# Antibody substitutions against a Roseateles cupin

The target is a cupin from Roseateles: MPDGPLRLLVNRYVIREGANLPWHLHPEQRYAYVESGSIRVEDERGNSQVYAPGQTLVEQRQVVHRGINLGQGEVSLLVFDYVPRGVHTNTVVRTSAP

The starting Fv, with each chain (H: heavy, L: light) numbered sequentially: VH: QVQLVQSGAEVKKPGSSVKVSCRASGGTSSYALTSWVRQAPGQGLEWMGGIIIALGKTHYAQKFQGRVTITADASTSTAYMELSSLRSEDTAVYYCAREESTDNDDIYIENGAFPYWGQGTLVTVSS VL: AIRMTQSPSSVSASVGDRVTITCRASQSILFFLAWYQQKPGKAPKLLIYSASNLQSGVPSRFSGSGSGTDFTLTISSLQPEDFATYYCQQYFNFPFTFGPGTKVDIK

Backbone model:
């Protein structure tokens, strides 16, 4: 859990067909729910998992990973971030792949 | 800072059409939903539809589907709303509004609140 | 479409009063609820997003709470510049819909 006053960021993210998202990490643990489409998540240690509609992703804090939409159509995610007050994003893009 | 500037007021006759423009400046991404919201005199706010300018992807409220066309010119960061078959009850201030954009074009938000609003365009429909 | 209602439709209050406005959605919208302030002749101004998050530049006397179907906007100590109409809006599903508004007048 982050220190200090916290707030909940809730967003519905849309990931385009064919998207190959950059490697990134979340300073705080992220929770995401797959509303539609399927997303493949790969992490820096070589683990890979596909998440389908109705499944939940728990993305551990500070773990470098990326998402890949290999399916047809868009992926829709409900994303829950519990972050320190004044923080607008819970994503840090890495400039180089692991 | 994102700024939205709309075209000027219009006076129209029943049965005609109106096209209102909304140009965005000061932002870097066209992957934020740009919406049209109208307000009749003394009345509340009514969402009409919106567009993701970069994708040309549109959403319409069913009430307006068939009469409203929302288009965009990505090269100028401009959205357009055209309302046809105008009636006196279409007299309203028409606002464009835009959500906050993400920094990544492959992942974006379509379901966002509106921190950015145009100044409004009064459209008066009278005989 | 998701119907939004607000209560009260209007309120008269004095400077320094605590003002509470409620908003109800016809189905769960989770936390996808915004509050706007609108003064005559002006565009709406976003106050609160995600039910409880204060928009940058908005005074801390404004706060939001709630989830699901029931939401509240609170002004802890009403100021002269707070005379306006306040709207809630759901952005969970298209079409986005607004509440009918609550007019706040100074007594």
């Amino acid at each position: 859990m982050p220190d200090g006053p916290l707030r909940l960021l809730v967003n519905r993210y849309v990931i385009r067909e064919g998207a190959n998202l950059p490697w990134h990490l979340h300073p705080e643990q992220r929770y995401a729910y797959v509303e539609s489409g399927s997303i493949r998540v790969e992490d820096e240690r070589g683990n890979s998992q596909v998440y389908a509609p109705g499944q939940t992703l728990v993305e551990q804090r500070q773990v470098v990973h990326r998402g890949i939409n290999l399916g047809q159509g868009e992926v829709s995610l409900l994303v829950f971030d519990y972050v320190p007050r004044g923080v607008h994003t819970n994503t840090v893009v890495r400039t180089s792949a692991p | 800072q994102v700024q939205l500037v709309q075209s000027g007021a219009e006076v129209k006759k029943p049965g005609s059409s109106v096209k209102v423009s909304c140009r965005a400046s000061g932002g870097t991404s066209s992957y934020a939903l740009t919406s049209w919201v109208r307000q009749a005199p003394g009345q509340g706010l009514e969402w009409m539809g919106g567009i993701i300018i970069a994708l040309g992807k549109t959403h319409y409220a069913q009430k307006f589907q068939g009469r409203v066309t929302i288009t965009a010119d990505a090269s100028t960061s401009t959205a357009y709303m055209e309302l046809s078959s105008l009636r006196s009850e279409d007299t309203a201030v028409y606002y464009c509004a835009r959500e906050e954009s993400t920094d990544n074009d492959d992942i974006y938000i379509e379901n966002g609140a509106f921190p950015y609003w145009g100044q409004g365009t009064l459209v008066t429909v009278s005989s | 479409a998701i119907r939004m209602t607000q209560s009260p439709s209007s309120v008269s209050a004095s400077v320094g009063d605590r003002v509470t406005i409620t908003c109800r959605a016809s189905q769960s919208i989770l936390f996808f609820l915004a509050w706007y302030q609108q003064k005559p002749g002006k565009a709406p101004k976003l106050l609160i997003y995600s039910a409880s998050n204060l928009q940058s530049g908005v005074p801390s006397r404004f706060s939001g709470s709630g989830s699901g179907t029931d939401f509240t906007l609170t002004i802890s100590s009403l100021q002269p510049e707070d005379f306006a109409t306040y709207y809630c809006q759901q952005y969970f599903n298209f079409p986005f819909t607004f509440g009918p508004g609550t007019k706040v007048d100074i007594k």

All structures and binding effects here are predicted by computation, and none is measured in a laboratory.

## The light-chain loops and the flanks of CDR-H3

L:F32L + L:F92Q makes predicted binding much weaker. In the starting design, our first incumbent, L:Phe32 covers target Val10, Asn11, Arg12 and Leu78, while L:Phe92 rests against Arg12 and hydrogen-bonds to it through the backbone. The variant cannot be placed reliably, perhaps because losing both rings removes too much packing surface.

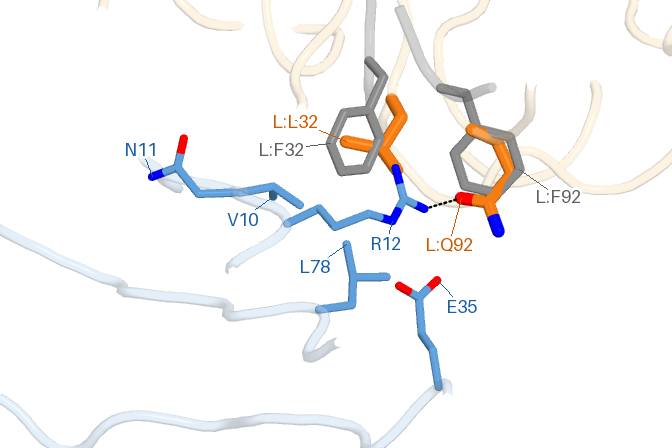
L:F32L + L:F92Q near target Val10, Arg12 and Leu78, with old side chains gray, new ones orange and target residues blue. Here and below, any dashes link polar atoms that lie close in one sampled model; the text counts only contacts that most of the models share.

With H:N104G + H:N111E, predicted affinity falls. H:Asn104 only grazes target Pro22, but H:Asn111 lies against Arg12, a contact the glutamate gives up without forming a salt bridge. H:Glu110 gains packing and a backbone hydrogen bond with Arg12, while L:Phe32 and L:Phe92 stop packing there. Glycine may also loosen the loop.

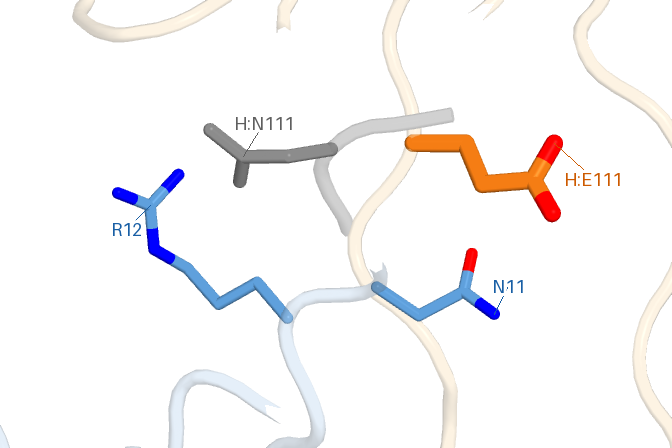
H:N111E beside target Asn11 and Arg12.

H:D105K + L:L30V is disfavored by the calculation. Both original residues are peripheral, and the variant actually adds contacts: the backbone of H:Lys105 bonds to target Arg16, and L:Val30 and L:Phe31 meet Phe80. Those gains do not explain the result, though placing lysine near arginine may carry an electrostatic cost.

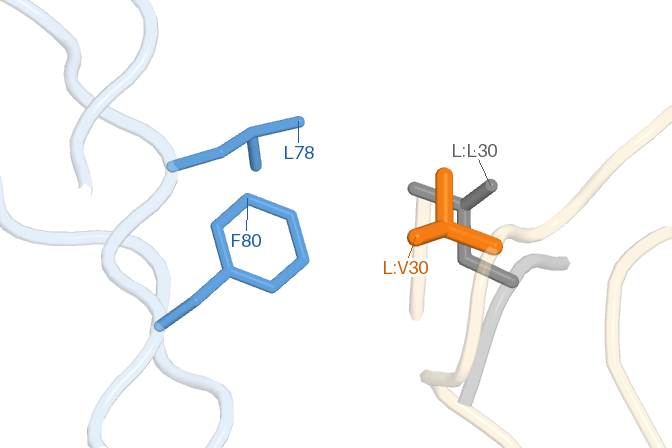
L:L30V beside target Leu78 and Phe80.

## CDR-H3 along the target strand

H:Y108L + L:F92Y is predicted to impair binding severely. H:Tyr108 pairs its backbone with target Val14, lies across Val14 and Arg16, and hydrogen-bonds to Glu74. Leucine lacks both its flat ring and its hydroxyl, while L:Tyr92 adds a hydroxyl to the ring beside Arg12. With no dependable complex to inspect, either could be responsible.

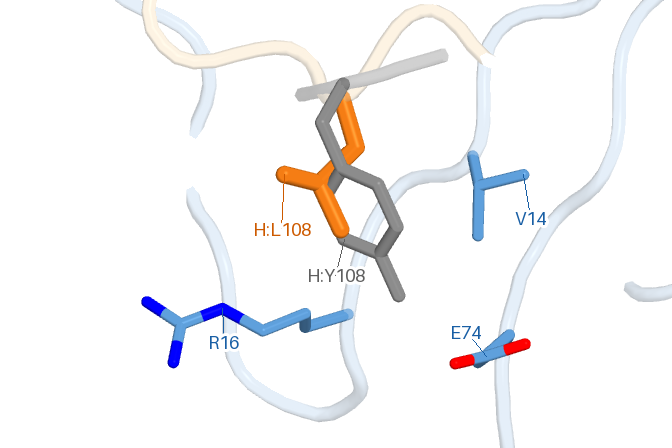
H:Y108L among target Val14, Arg16 and Glu74.

H:N111H + L:L30Q is far less likely to bind, by the model. Histidine puts a bulkier ring where H:Asn111 meets target Arg12, and glutamine puts a polar group where L:Leu30 brushes Leu78. Crowding and a poorer hydrophobic match are plausible, but the binding geometry is too uncertain to tell.

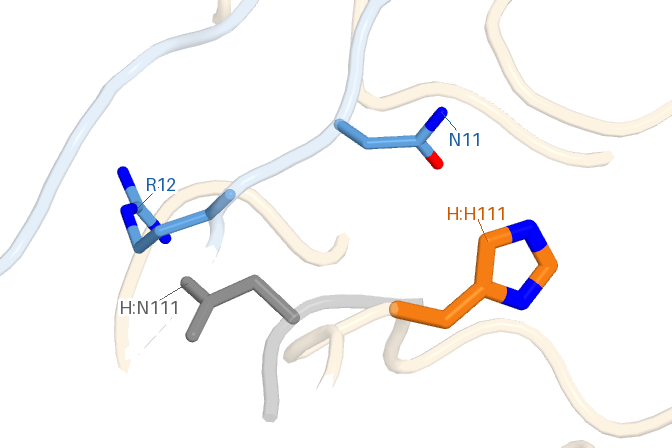
H:N111H near target Asn11 and Arg12.

For H:Y31W + H:Y108F, predicted affinity falls steeply and no convincing arrangement emerges. Phenylalanine keeps the ring at H:108 but cannot hydrogen-bond to target Glu74. That does not prove the hydroxyl essential, since H:Tyr31, at the fringe of Arg16, grows at the same time.

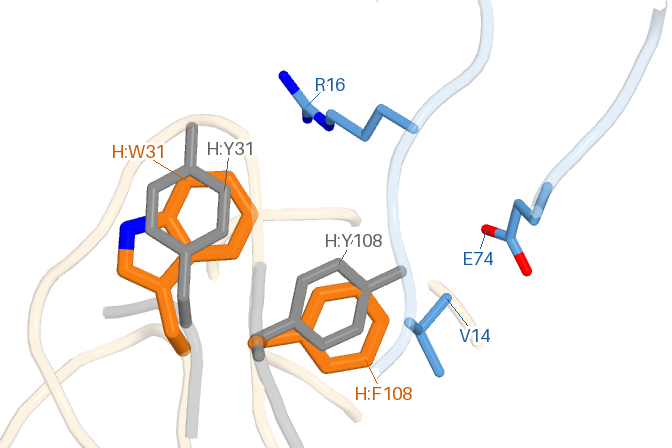
H:Y31W + H:Y108F near target Val14, Arg16 and Glu74.

The calculation strongly disfavors H:I107V + L:F92A + L:N93G. H:Ile107 fills a largely hydrophobic patch formed by target Tyr13, Ile15 and Leu21, while L:Phe92 and, marginally, L:Asn93 meet Arg12. Every substitution trims a side chain, so the combined loss of packing may be why the model cannot settle on a complex.

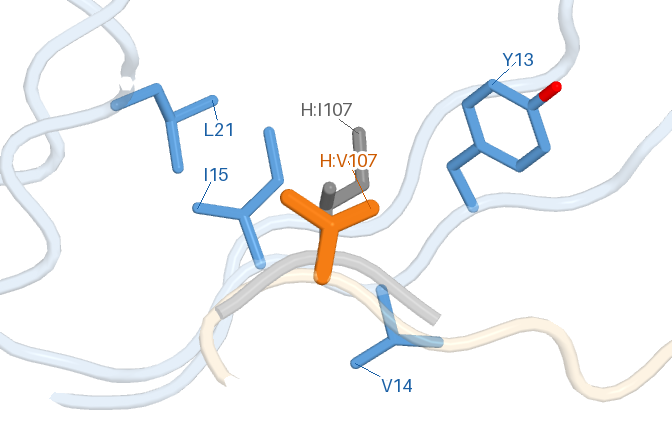
H:I107V against target Tyr13, Ile15 and Leu21.

H:D105E + H:Y108W is predicted to improve binding and becomes the incumbent. H:Glu105 stays as peripheral to target Arg16 as the aspartate was. H:Trp108 keeps the backbone pairing with Val14 and the packing on Val14 and Arg16, and now lies against Glu74 instead of hydrogen-bonding to it. The broader ring probably more than replaces the hydroxyl, although its effect is not isolated.

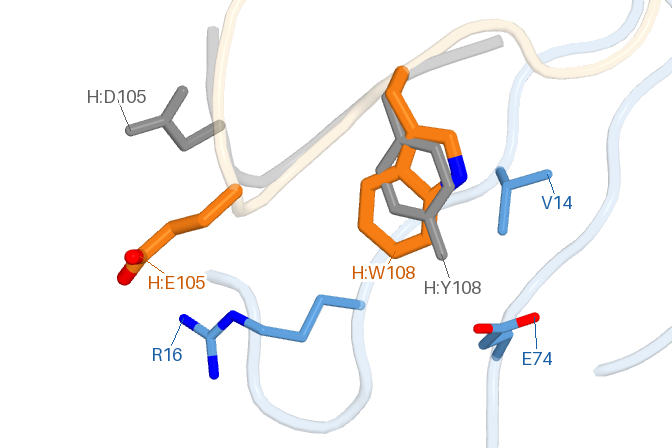
H:D105E + H:Y108W beside target Val14, Arg16 and Glu74.

Predicted binding is much weaker with H:D106E + L:F32H, which has no trustworthy placement. H:Asp106 holds target Arg16 through both backbone pairing and a salt bridge, and touches Ala19. Glutamate keeps the charge, but its extra length may spoil that geometry. Histidine meanwhile makes the L:32 ring over Val10 and Leu78 more polar.

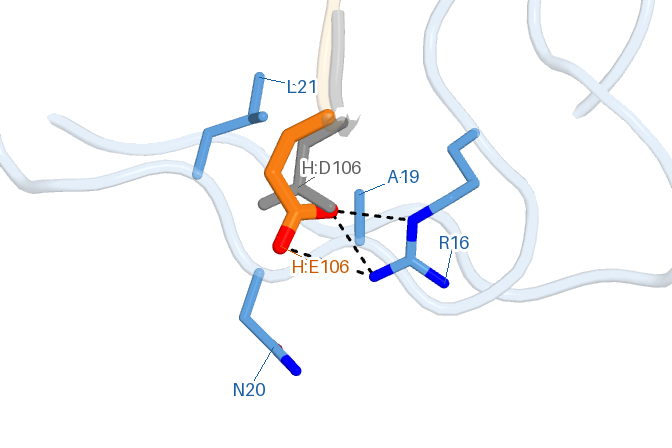
H:D106E near target Arg16, Ala19 and Leu21.

H:D106S + L:F31W + L:S50M sharply lowers predicted affinity, again leaving the complex uncertain. Serine cannot form the salt bridge with target Arg16. The other substitutions add bulk near Leu8 and Val10, which L:Phe31 already covers and L:Ser50 skims. Lost charge pairing and crowding are both candidates.

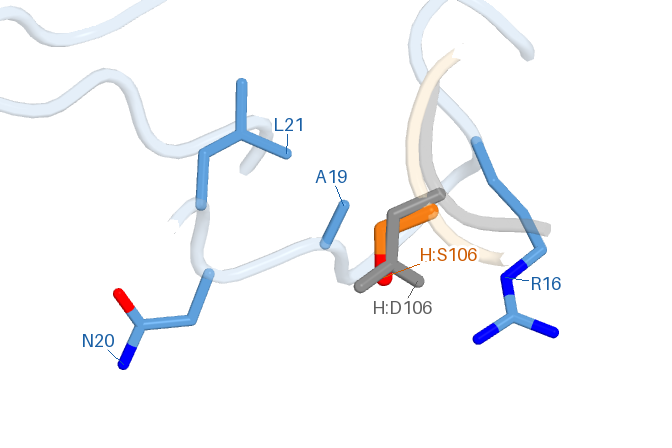
H:D106S near target Arg16, Ala19 and Leu21.

## CDR-L1 over Val10

L:F31M + L:F32H is heavily disfavored by the calculation. L:Met31 preserves the packing on target Leu8 and Val10, but L:His32 retains only Val10, giving up Asn11, Arg12 and Leu78. Histidine is thus the likelier culprit, perhaps because a polar ring suits this mostly hydrophobic surface poorly.

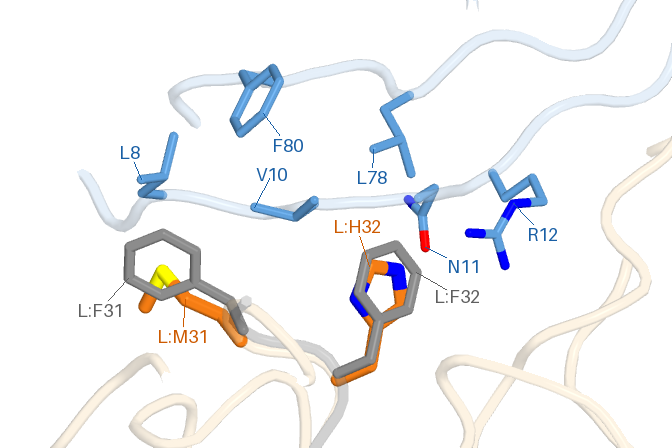
L:F31M + L:F32H over target Leu8, Val10, Arg12 and Leu78.

L:F31V + L:F32L leaves predicted binding about the same, so the incumbent stays. Both new side chains pack only against target Val10, L:Leu30 picks up Leu78, and L:Phe92 stops packing on Arg12. Leucine and histidine make the same contact at L:32, so hydrophobic character may matter more than reach. Tolerance of leucine here also casts suspicion on L:F92Q in the first variant.

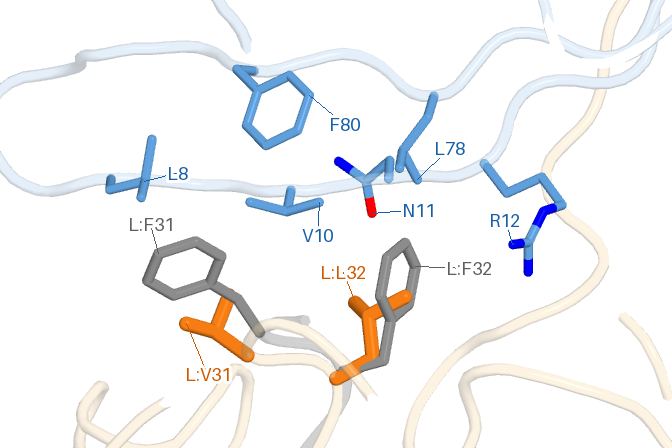
L:F31V + L:F32L over target Leu8, Val10, Arg12 and Leu78.

## Around Tyr13 and Phe80

H:E105D + H:I109E is predicted to impair binding greatly. The reversion at H:105 leaves its faint contact with target Arg16 unchanged. H:Ile109 packs against Asn11 and Tyr13, whereas glutamate loses Asn11 and adds a hydrogen bond to Tyr13. Stripping water from a carboxylate may cost more than that bond returns.

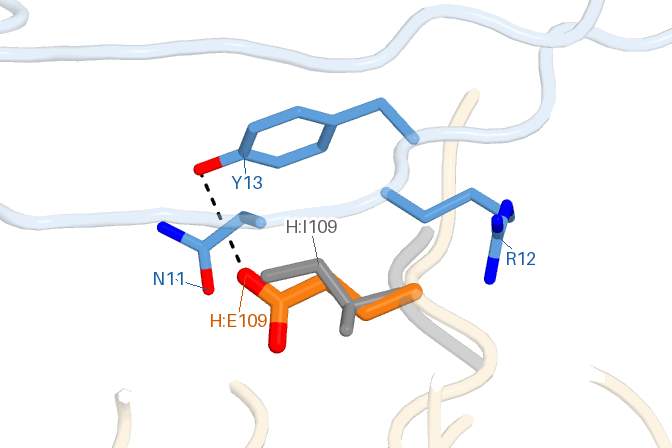
H:I109E beside target Asn11 and Tyr13.

With H:I109T + L:L30F, predicted affinity rises, and both substitutions enter the incumbent. H:Thr109, branched like isoleucine but smaller, keeps target Tyr13 and releases Asn11. L:Phe30 brushes Phe80, where leucine brushed Leu78.

Nearby, H:Glu110 pairs its backbone with Arg12 and no longer sits close to the like-charged Glu74. H:Asn111 hydrogen-bonds to Asn11, H:Lys57 packs against Glu74, and L:Phe32 and L:Phe92 stop packing on Arg12. Better seating of CDR-H3 may explain the gain, though some of these shifts also appear in the disfavored H:N104G + H:N111E.

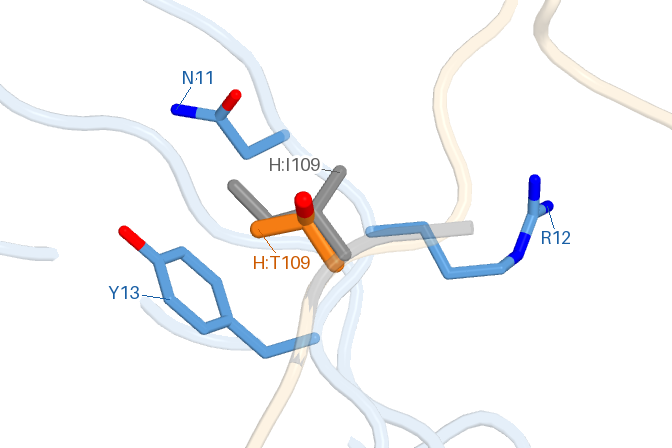
H:I109T beside target Asn11, Arg12 and Tyr13.

H:T109D + L:F32D + L:Y91W makes predicted binding far weaker, with no credible docking arrangement. One carboxylate replaces the threonine on target Tyr13, and another replaces the ring covering Val10, Asn11, Leu78 and Phe80. Burying these charges is probably costly, and tryptophan may crowd Val10 and Arg12, which L:Tyr91 only skims.

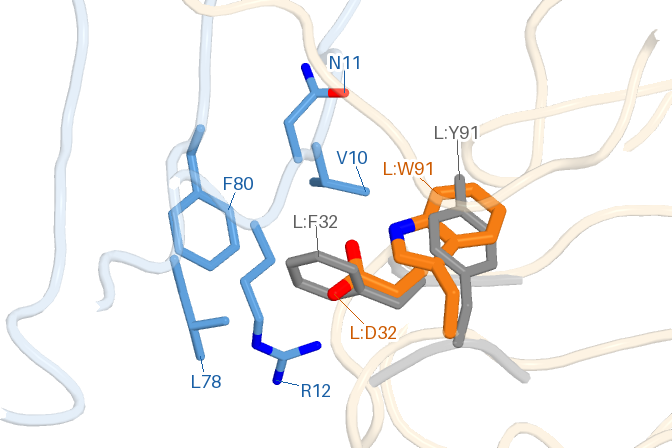
L:F32D + L:Y91W, overlaid on the earlier design's pose, near target Val10, Arg12, Leu78 and Phe80.

H:I107T + L:F30W + L:Y49F is less likely to bind, by the model. H:Thr107 keeps target Leu21 and bonds to the Val14 backbone, but loses Tyr13 and Ile15, and H:Lys57 stops packing on Glu74. Elsewhere the interface grows: L:Trp30 reaches Tyr33, Leu78 and Phe80, and L:Phe49 adds His88 to its Leu9 contact. Those additions apparently cannot offset underfilling the hydrophobic patch at H:107.

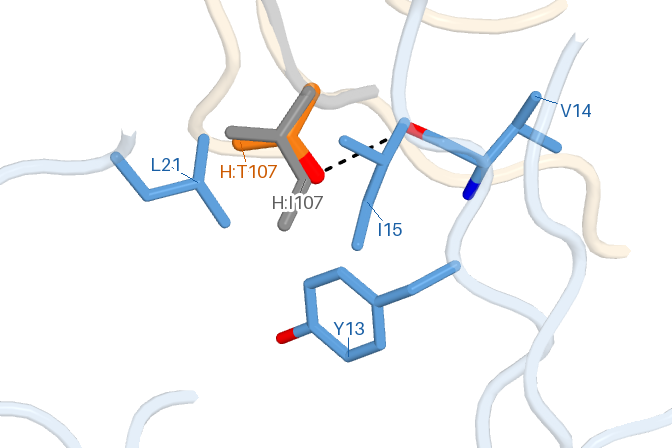
H:I107T beside target Tyr13, Val14, Ile15 and Leu21.

## The rim of the interface

H:E105M + L:F31G + L:N93H is favored by the calculation and becomes the incumbent. H:Met105 still only grazes target Arg16, as L:His93 does Arg12 and Glu35. L:Gly31 gives up the packing on Leu8 and Val10, and H:Asn111 loses its packing on Asn11. The contacts do not explain the gain, but they show that the L:31 ring is dispensable in this setting.

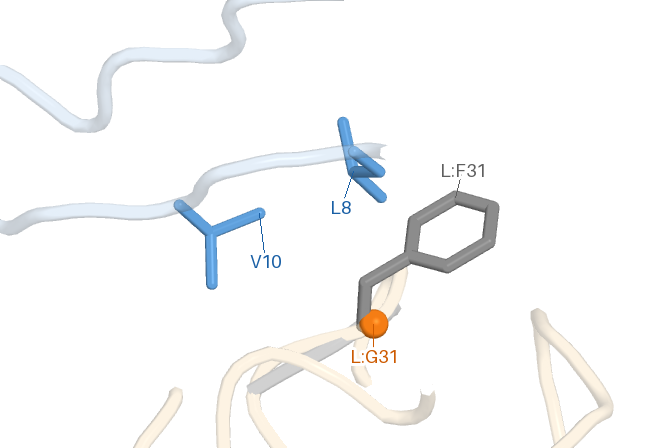
L:F31G beside target Leu8 and Val10.

Under H:K57S + L:F94G, predicted affinity plunges and the complex becomes uncertain, so neither substitution is kept. Serine cannot reproduce the packing and salt bridge between H:Lys57 and target Glu74. L:Phe94 has only a glancing contact with Arg12, but glycine there could also destabilize CDR-L3.

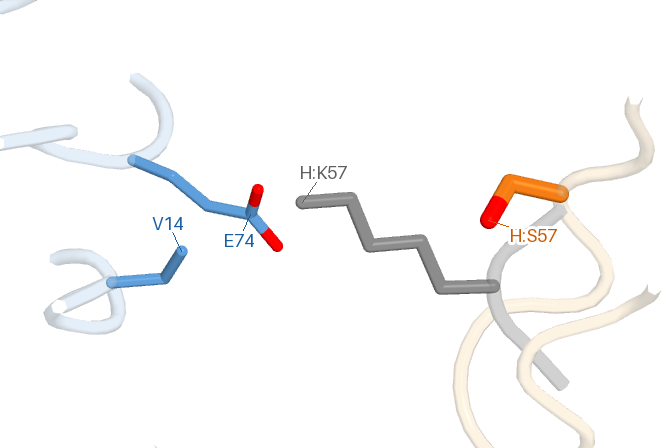
H:K57S near target Val14 and Glu74.

## What the target wants from a binder

The best design carries H:D105M + H:Y108W + H:I109T + L:L30F + L:F31G + L:N93H. Its predicted binding is much stronger than that of the starting Fv, and its interface is modelled with confidence.

Its sequence is: VH: QVQLVQSGAEVKKPGSSVKVSCRASGGTSSYALTSWVRQAPGQGLEWMGGIIIALGKTHYAQKFQGRVTITADASTSTAYMELSSLRSEDTAVYYCAREESTDNMDIWTENGAFPYWGQGTLVTVSS VL: AIRMTQSPSSVSASVGDRVTITCRASQSIFGFLAWYQQKPGKAPKLLIYSASNLQSGVPSRFSGSGSGTDFTLTISSLQPEDFATYYCQQYFHFPFTFGPGTKVDIK

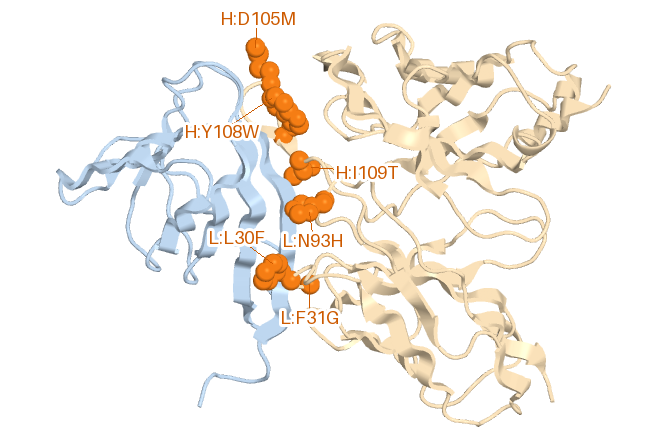
The final complex, with the target pale blue, the binder pale orange and side chains that differ from the start as orange spheres.

The predictions favor a CDR-H3 that pairs its backbone with target Arg12, Val14 and Arg16. Along it they favor a short acid at H:106 for Arg16, isoleucine at H:107 for Tyr13, Ile15 and Leu21, and a broad aromatic at H:108. H:109 suits an uncharged, branched residue against Tyr13, and H:111 a compact amide for Asn11 and Arg12. Outside the loop, H:Lys57 supplies the positive charge for Glu74.

On the light chain, the predictions favor hydrophobic residues at L:30 and L:32 over target Val10, Leu78 and Phe80, and retaining L:Phe92. L:Ser50, L:Asn53 and L:Tyr91 add hydrogen bonds along the strand from Arg7 to Arg12, while L:31 can be small.

Variants fare poorly in the model when they put acids at H:109, put polar residues at L:32, shrink H:107 or remove either salt bridge. Because every variant combines substitutions, these preferences remain inferences, and added contacts alone are a poor guide to predicted affinity.